Mutations in a nanobody against a ChrR-like cupin domain-containing protein

The target was a ChrR-like cupin domain-containing protein from Actinomycetota: MIPSLEGWEIGRAQGIDWSPWGQEGNARAKVIGSADGYFVALVEADAGYRGTPHEHKYAEFFYLLAGQIRNQGQVLAAGDGYAAAAGSTHEDFEALTPSTYLSIFKI

The starting nanobody, numbered sequentially along its chain, was: QLQLVESGGGLVQAGGSLRLSCTASGSSVLMGWFRQGPGKEREFVASIFSNGRSRYYVDSVKGRFTISRDNAKNTLYLQMNSLKSEDTAVYYCAAADDPRNEEDYHWGKGTRVTVSS

A model of the two together, with the target as the first chain:
Amino acid sequence: MIPSLEGWEIGRAQGIDWSPWGQEGNARAKVIGSADGYFVALVEADAGYRGTPHEHKYAEFFYLLAGQIRNQGQVLAAGDGYAAAAGSTHEDFEALTPSTYLSIFKI
Amino acid sequence: QLQLVESGGGLVQAGGSLRLSCTASGSSVLMGWFRQGPGKEREFVASIFSNGRSRYYVDSVKGRFTISRDNAKNTLYLQMNSLKSEDTAVYYCAAADDPRNEEDYHWGKGTRVTVSS
């Protein structure tokens, strides 16, 4: 029996094209899938990519697959990540090396 | 600078339909529609990611509006069916460089939709 995929989005990264991410041409993303307003993005960032400061309207999750990121003054390496609660402030995000990560967020 | 041009607004009777279009000068990971009614703050209506399938709608339009995009033409659509007077608003196309930060969205100038009873 083949299980139902009703309510699922399966994203096969090799079949998804990169889209621009950020304003500087130094990052790109694939949206792997979404459910209940949350989205999973696979992001590839060049060294020097910076996120813009913002307040989190909803929780945000992050997992670093490769490279080094400075986030809120903390240097993260591959295998590290974070969860940020709604209402928190995100002031400092920079790829220190070429980096690959998952960003899980709601809009 | 990413530029967005909306079209397709107009006057329509309640229960009717309209299709909005937005042509972008380049690609974007997330495009969407917002609207601003008379005397109200701008509100989110619908969004769609560049994969063409990850969509989100505000509850008040769910089942009546359908968002879609044609990436080859950099064009975003909003099919609006079963229109109600409360849908009267200026509709704005938006495109995001970073979907998590609305302050960095690019915005069109808007297209007016008026729903008469």

All the structures and binding effects that follow came from computation, not from measurement.

1. As a variant of the starting design, Phe49Lys+Pro99Glu was predicted to be a far weaker binder. The nanobody's Phe49 had rested against the target's Val31, Phe39, Phe105 and Ile107, and its Pro99 against the target's Trp21 and Phe105. The mutant could not be placed reliably. Putting charges against this hydrophobic surface was probably costly, although the effects of the two mutations could not be separated. The starting design remained the running best.

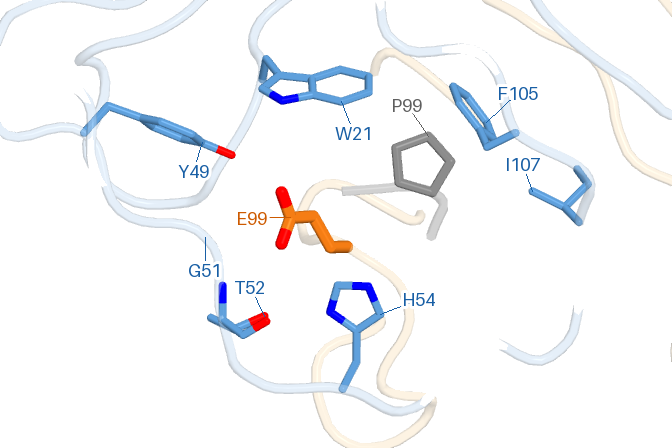
Pro99Glu, laid onto the earlier design's pose, with the old side chain gray, the new one orange, and target residues including Trp21 and Phe105 blue. Throughout, dashed lines are the polar contacts of just the one model drawn; the text follows the consensus of the predictions, so the two can differ.

2. Given Asp97Asn+Pro99Asp, the model expected essentially unaltered binding. The binder's Asn97 still hydrogen-bonded to the backbone of target Gly22 and, along with binder Asp98, now met target Trp21. Asp99 only grazed target Phe105, which also lost contact with binder Phe49. The new contacts may have offset the loss of the proline's packing. Neither mutation was kept.

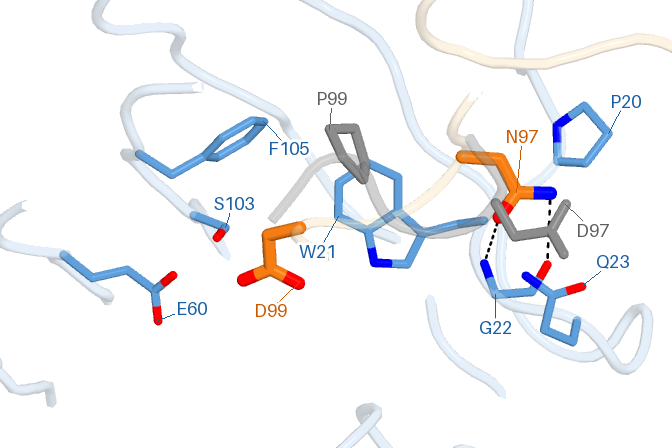
Asp97Asn+Pro99Asp, with the target's Trp21, Gly22, Gln23 and Phe105.

3. The modelled interface after Arg100Ile was plausibly less stable, and the mutation was dropped. The binder's Arg100 had formed a salt bridge with target Glu60 while lying against target Phe105. Isoleucine touched the target's Phe105 and His54 but offered no charge to Glu60, which suggested that hydrophobic contact could not replace the ion pair.

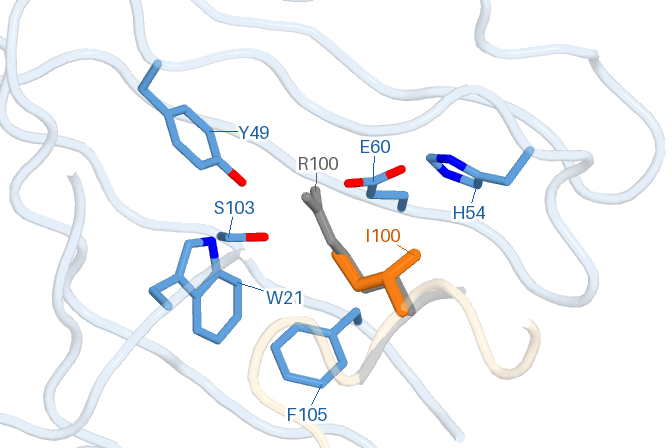
Arg100Ile, with the target's His54, Glu60 and Phe105.

4. As a variant of the running best, Tyr56Trp+Arg100Lys was computed to be about as effective a binder. Lys100 preserved the salt bridge to target Glu60 and the contact with Phe105, and added a hydrogen bond to target Ser103. The larger Trp56 reached the target's Asp36 as well as Gly37. The pair was not carried forward, but the result fitted the idea that either positive side chain could serve at position 100.

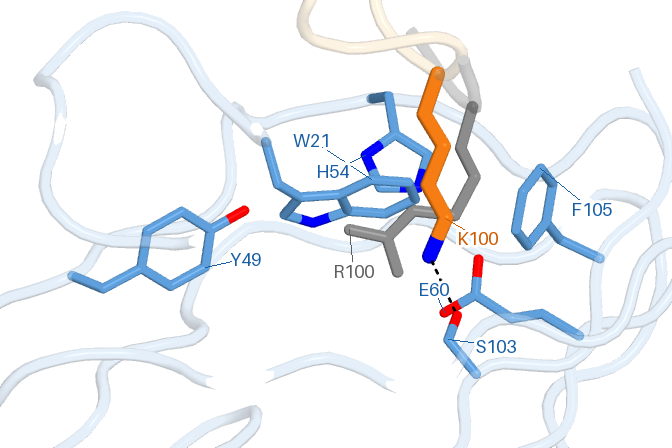
Arg100Lys, with the target's Glu60, Ser103 and Phe105.

5. With Asp104Gly, binding was expected to stay much the same. The binder's Asp104 had hydrogen-bonded to target Thr52, whereas glycine used its backbone to bond to target Gln23. Nearby, binder Asn101 settled against Thr52 and let go of the target's Pro53 and His54. The aspartate side chain therefore seemed dispensable, and the running best stood.

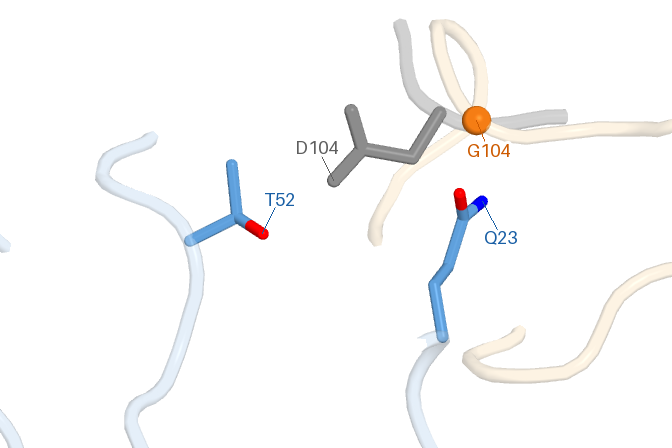
Asp104Gly, with the target's Gln23 and Thr52.

6. After Arg100Leu, the predicted interface was plausibly less stable. No dependable binding geometry emerged, so the leucine's contacts were unknown. Like isoleucine, however, it could not make a salt bridge to target Glu60, again pointing to a need for positive charge at this position. Arginine stayed.

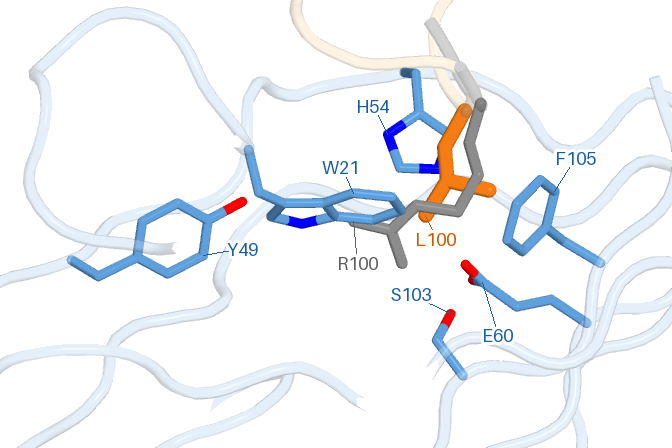
Arg100Leu, with the target's His54, Glu60 and Phe105.

7. The Asn101Ser mutant was predicted to bind about as well as the running best. The binder's Asn101 had made hydrogen bonds to target Thr52 and the backbone of Pro53, and had leaned on His54. The shorter serine simply rested against Thr52. Those bonds apparently added little, perhaps because water could satisfy the same polar groups. The mutation was not adopted.

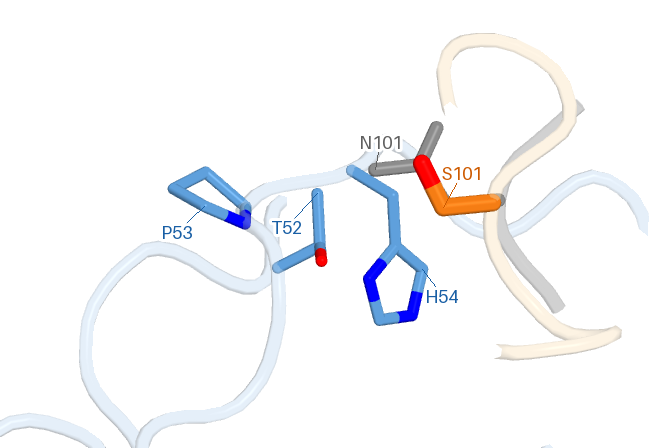
Asn101Ser, with the target's Thr52, Pro53 and His54.

8. Given Asn51Asp+Arg53Tyr, the model expected diminished binding, and the pair was set aside. The binder's Asn51 and Arg53 had hydrogen-bonded to the target backbone at Val31 and Ile10, respectively. Asp51 only brushed the target's Ser19 and Val31, while Tyr53 found no lasting partner. Binder Ser54 also lost its bond to target Glu9. New contacts elsewhere apparently failed to make up for this loop's lost hydrogen bonds.

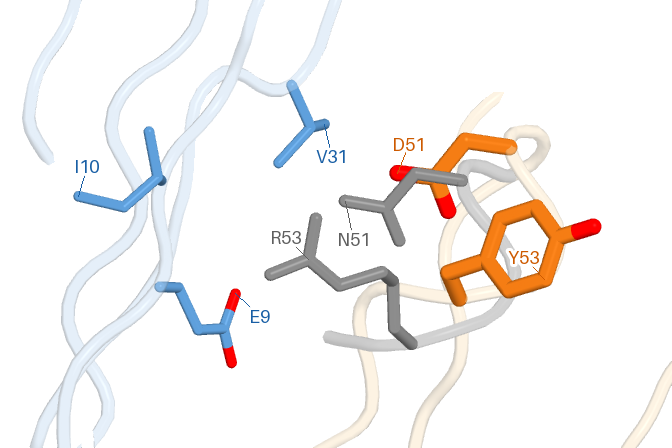
Asn51Asp+Arg53Tyr, with the target's Glu9, Ile10 and Val31.

9. The computed interface after Arg53Ile was plausibly as stable as before. Isoleucine gave up the bond to the backbone of target Ile10 and lay against target Glu9 instead. Further away, binder Asp104 gained a bond to target Gln23, while binder Asn101 parted from the target's Pro53 and His54. Arg53 was retained, but it looked replaceable, at least with Asn51 still present.

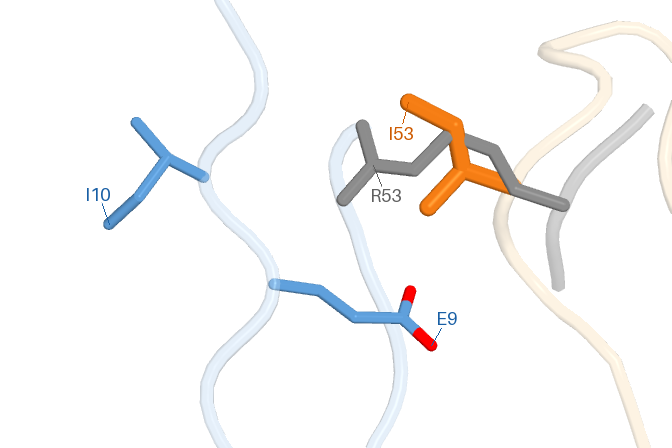
Arg53Ile, with the target's Glu9 and Ile10.

10. As a variant of the running best, Asp97Gln was modelled as a roughly equal binder and was not kept. Glutamine traded contact with target Gln23 for contact with target Pro20, and the hydrogen bond to target Gly22 survived. That bond joined the two backbones, which probably explained why a longer, uncharged side chain made so little difference.

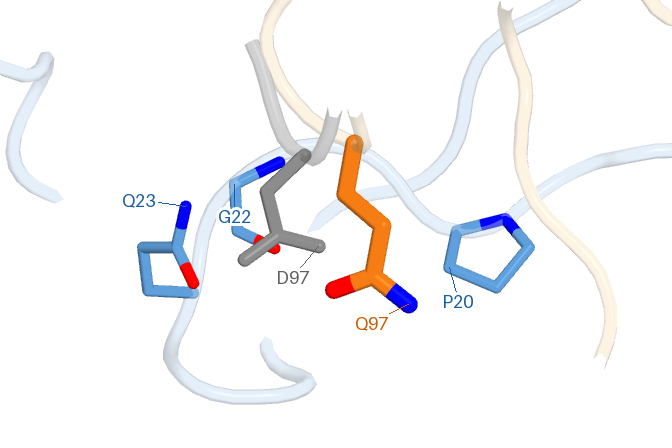
Asp97Gln, with the target's Pro20, Gly22 and Gln23.

11. For Asn51Ile+Asp104Ser, the expectation was largely unaltered binding. Ile51 lost the bond to the backbone of target Val31 and scarcely reached target Asp17. Ser104 left target Thr52 and only skimmed target Gln23. In possible compensation, binder Asp98 bonded to Thr52 and binder Tyr56 met target Phe39. Asn51 thus seemed dispensable with Arg53 in place. The running best did not change.

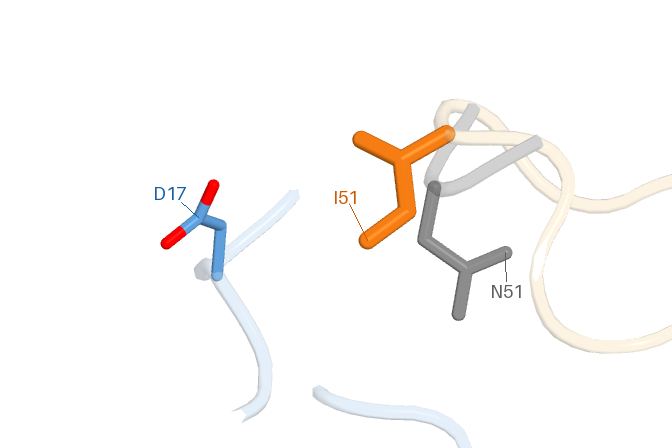
Asn51Ile near the target's Asp17, with the old binder laid onto the new pose.

12. The interface after Leu30Lys was predicted to be far less stable. The binder's Leu30 had sat against target Ile107, part of the hydrophobic surface also used by binder Phe49. The mutant had no trustworthy placement, but a likely explanation was the cost of stripping water from a charged amine beside a nonpolar partner. Leucine was retained.

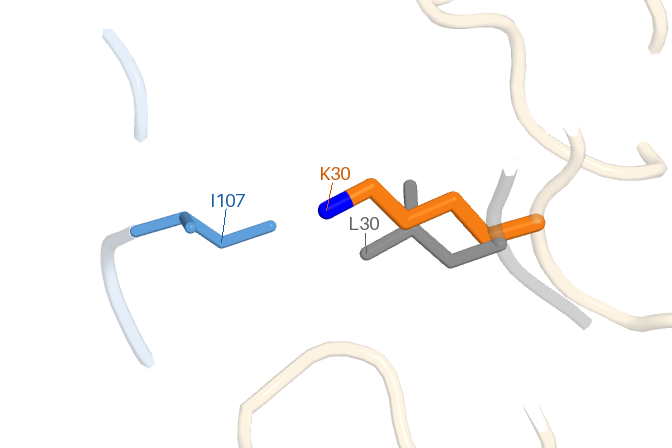
Leu30Lys, with the target's Ile107.

13. Compared with the running best, Asn51Ile+Arg53Val was computed to be a weaker binder and was discarded. Its position on the target was uncertain, but neither new side chain could hydrogen-bond to the target backbone at Val31 or Ile10. Together with mutants 8, 9 and 11, this suggested that the loop could spare either bond but not both, although valine was never tried alone at position 53.

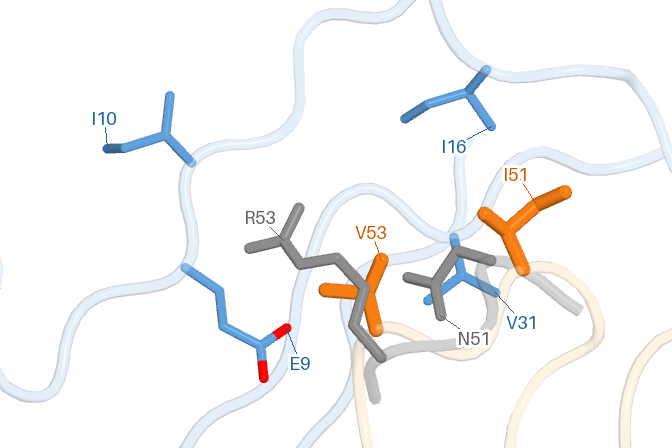
Asn51Ile+Arg53Val, laid onto the earlier design's pose, with the target's Glu9, Ile10, Ile16 and Val31.

14. Given Asp97Val, the model expected binding to be about unchanged. Valine preserved both the main-chain hydrogen bond with target Gly22 and the contacts with Gly22 and Gln23. Even a branched, nonpolar residue fitted, supporting the view that this position worked mainly through its backbone. The starting design was still the running best.

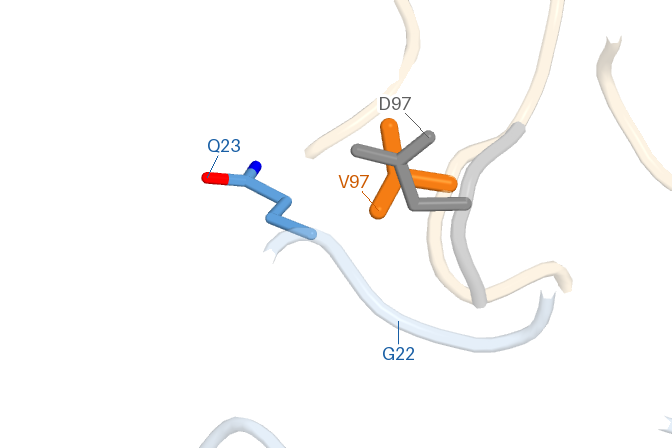
Asp97Val, with the target's Gly22 and Gln23.

15. The modelled interface after Val29Ile was plausibly more stable. The binder's Val29 had nestled against the target's Ser19 and Trp21. Isoleucine held on to both and also reached target Ala29. Its extra carbon probably filled a little spare room, extending hydrophobic contact without burying a polar group. This mutant became the running best.

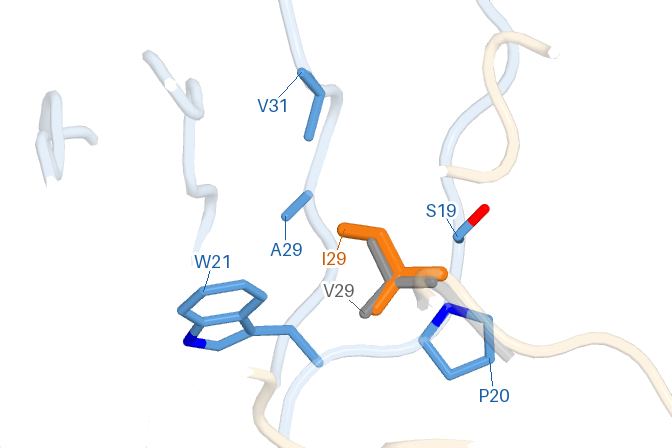
Val29Ile, with the target's Ser19, Trp21 and Ala29.

16. As a variant of the running best, now carrying Ile29, Asp97Asn+Asp104Val was predicted to be a stronger binder. Asn97 kept the backbone bond to target Gly22 and shifted its packing to target Pro20. Asp104 had made only glancing contact with the target's Gln23 and Thr52 in this background, whereas Val104 rested against Gln23. Binder Asp98 also gained a hydrogen bond to Thr52. Shedding charges that lacked salt-bridge partners and improving the packing may both have helped, but neither mutation was tested alone. Both were kept.

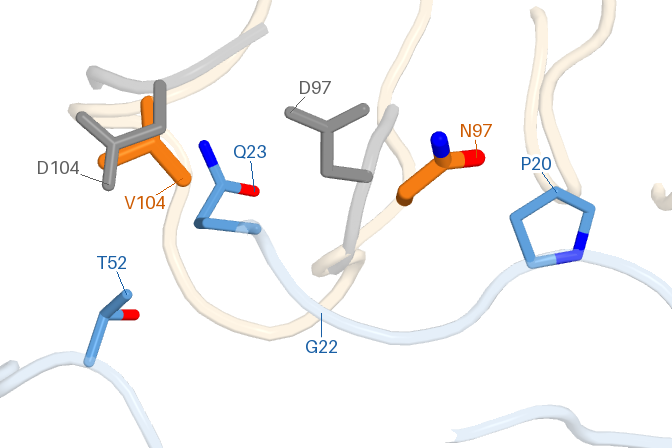
Asp97Asn+Asp104Val, with the target's Pro20, Gly22, Gln23 and Thr52.

The best design overall was Val29Ile+Asp97Asn+Asp104Val. It was predicted to bind far better than the starting nanobody, and its interface was modelled with confidence.

Its sequence was: QLQLVESGGGLVQAGGSLRLSCTASGSSILMGWFRQGPGKEREFVASIFSNGRSRYYVDSVKGRFTISRDNAKNTLYLQMNSLKSEDTAVYYCAAANDPRNEEVYHWGKGTRVTVSS

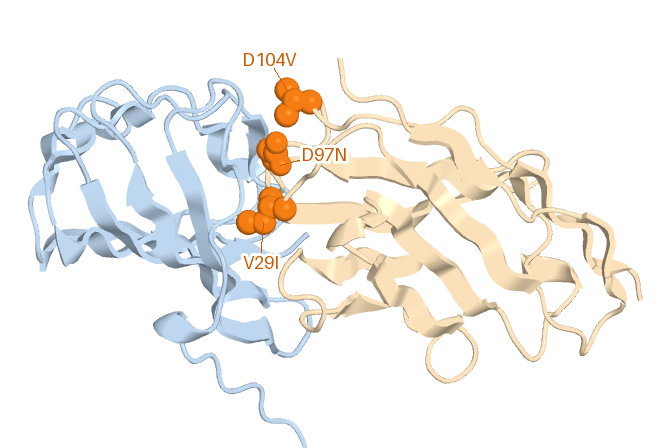
The whole final complex, with the target pale blue, the binder pale orange, and the side chains that differ from the start as orange spheres.

For this target, the predictions favored a hydrophobic center. The binder's Leu30, Phe49 and Pro99 together covered the target's Trp21, Val31, Phe39, Phe105 and Ile107, and isoleucine suited binder position 29 better than valine. Beside that center, they favored a positive side chain at binder position 100 to pair with target Glu60, either arginine or, in the one combination tried, lysine. They also appeared to favor a side chain at binder position 51 or 53 that could donate a hydrogen bond to the target backbone.

Other binder positions were more permissive. Position 97 accepted varied side chains while bonding to the backbone of target Gly22, and positions 101 and 104 tolerated smaller residues, although Asn97 with Val104 fared best. What the predictions argued against was a nonpolar residue at 100, the loss of the hydrogen bonds from 51 and 53 together, and above all lysine at 30 or the pairing of lysine at 49 with glutamate at 99.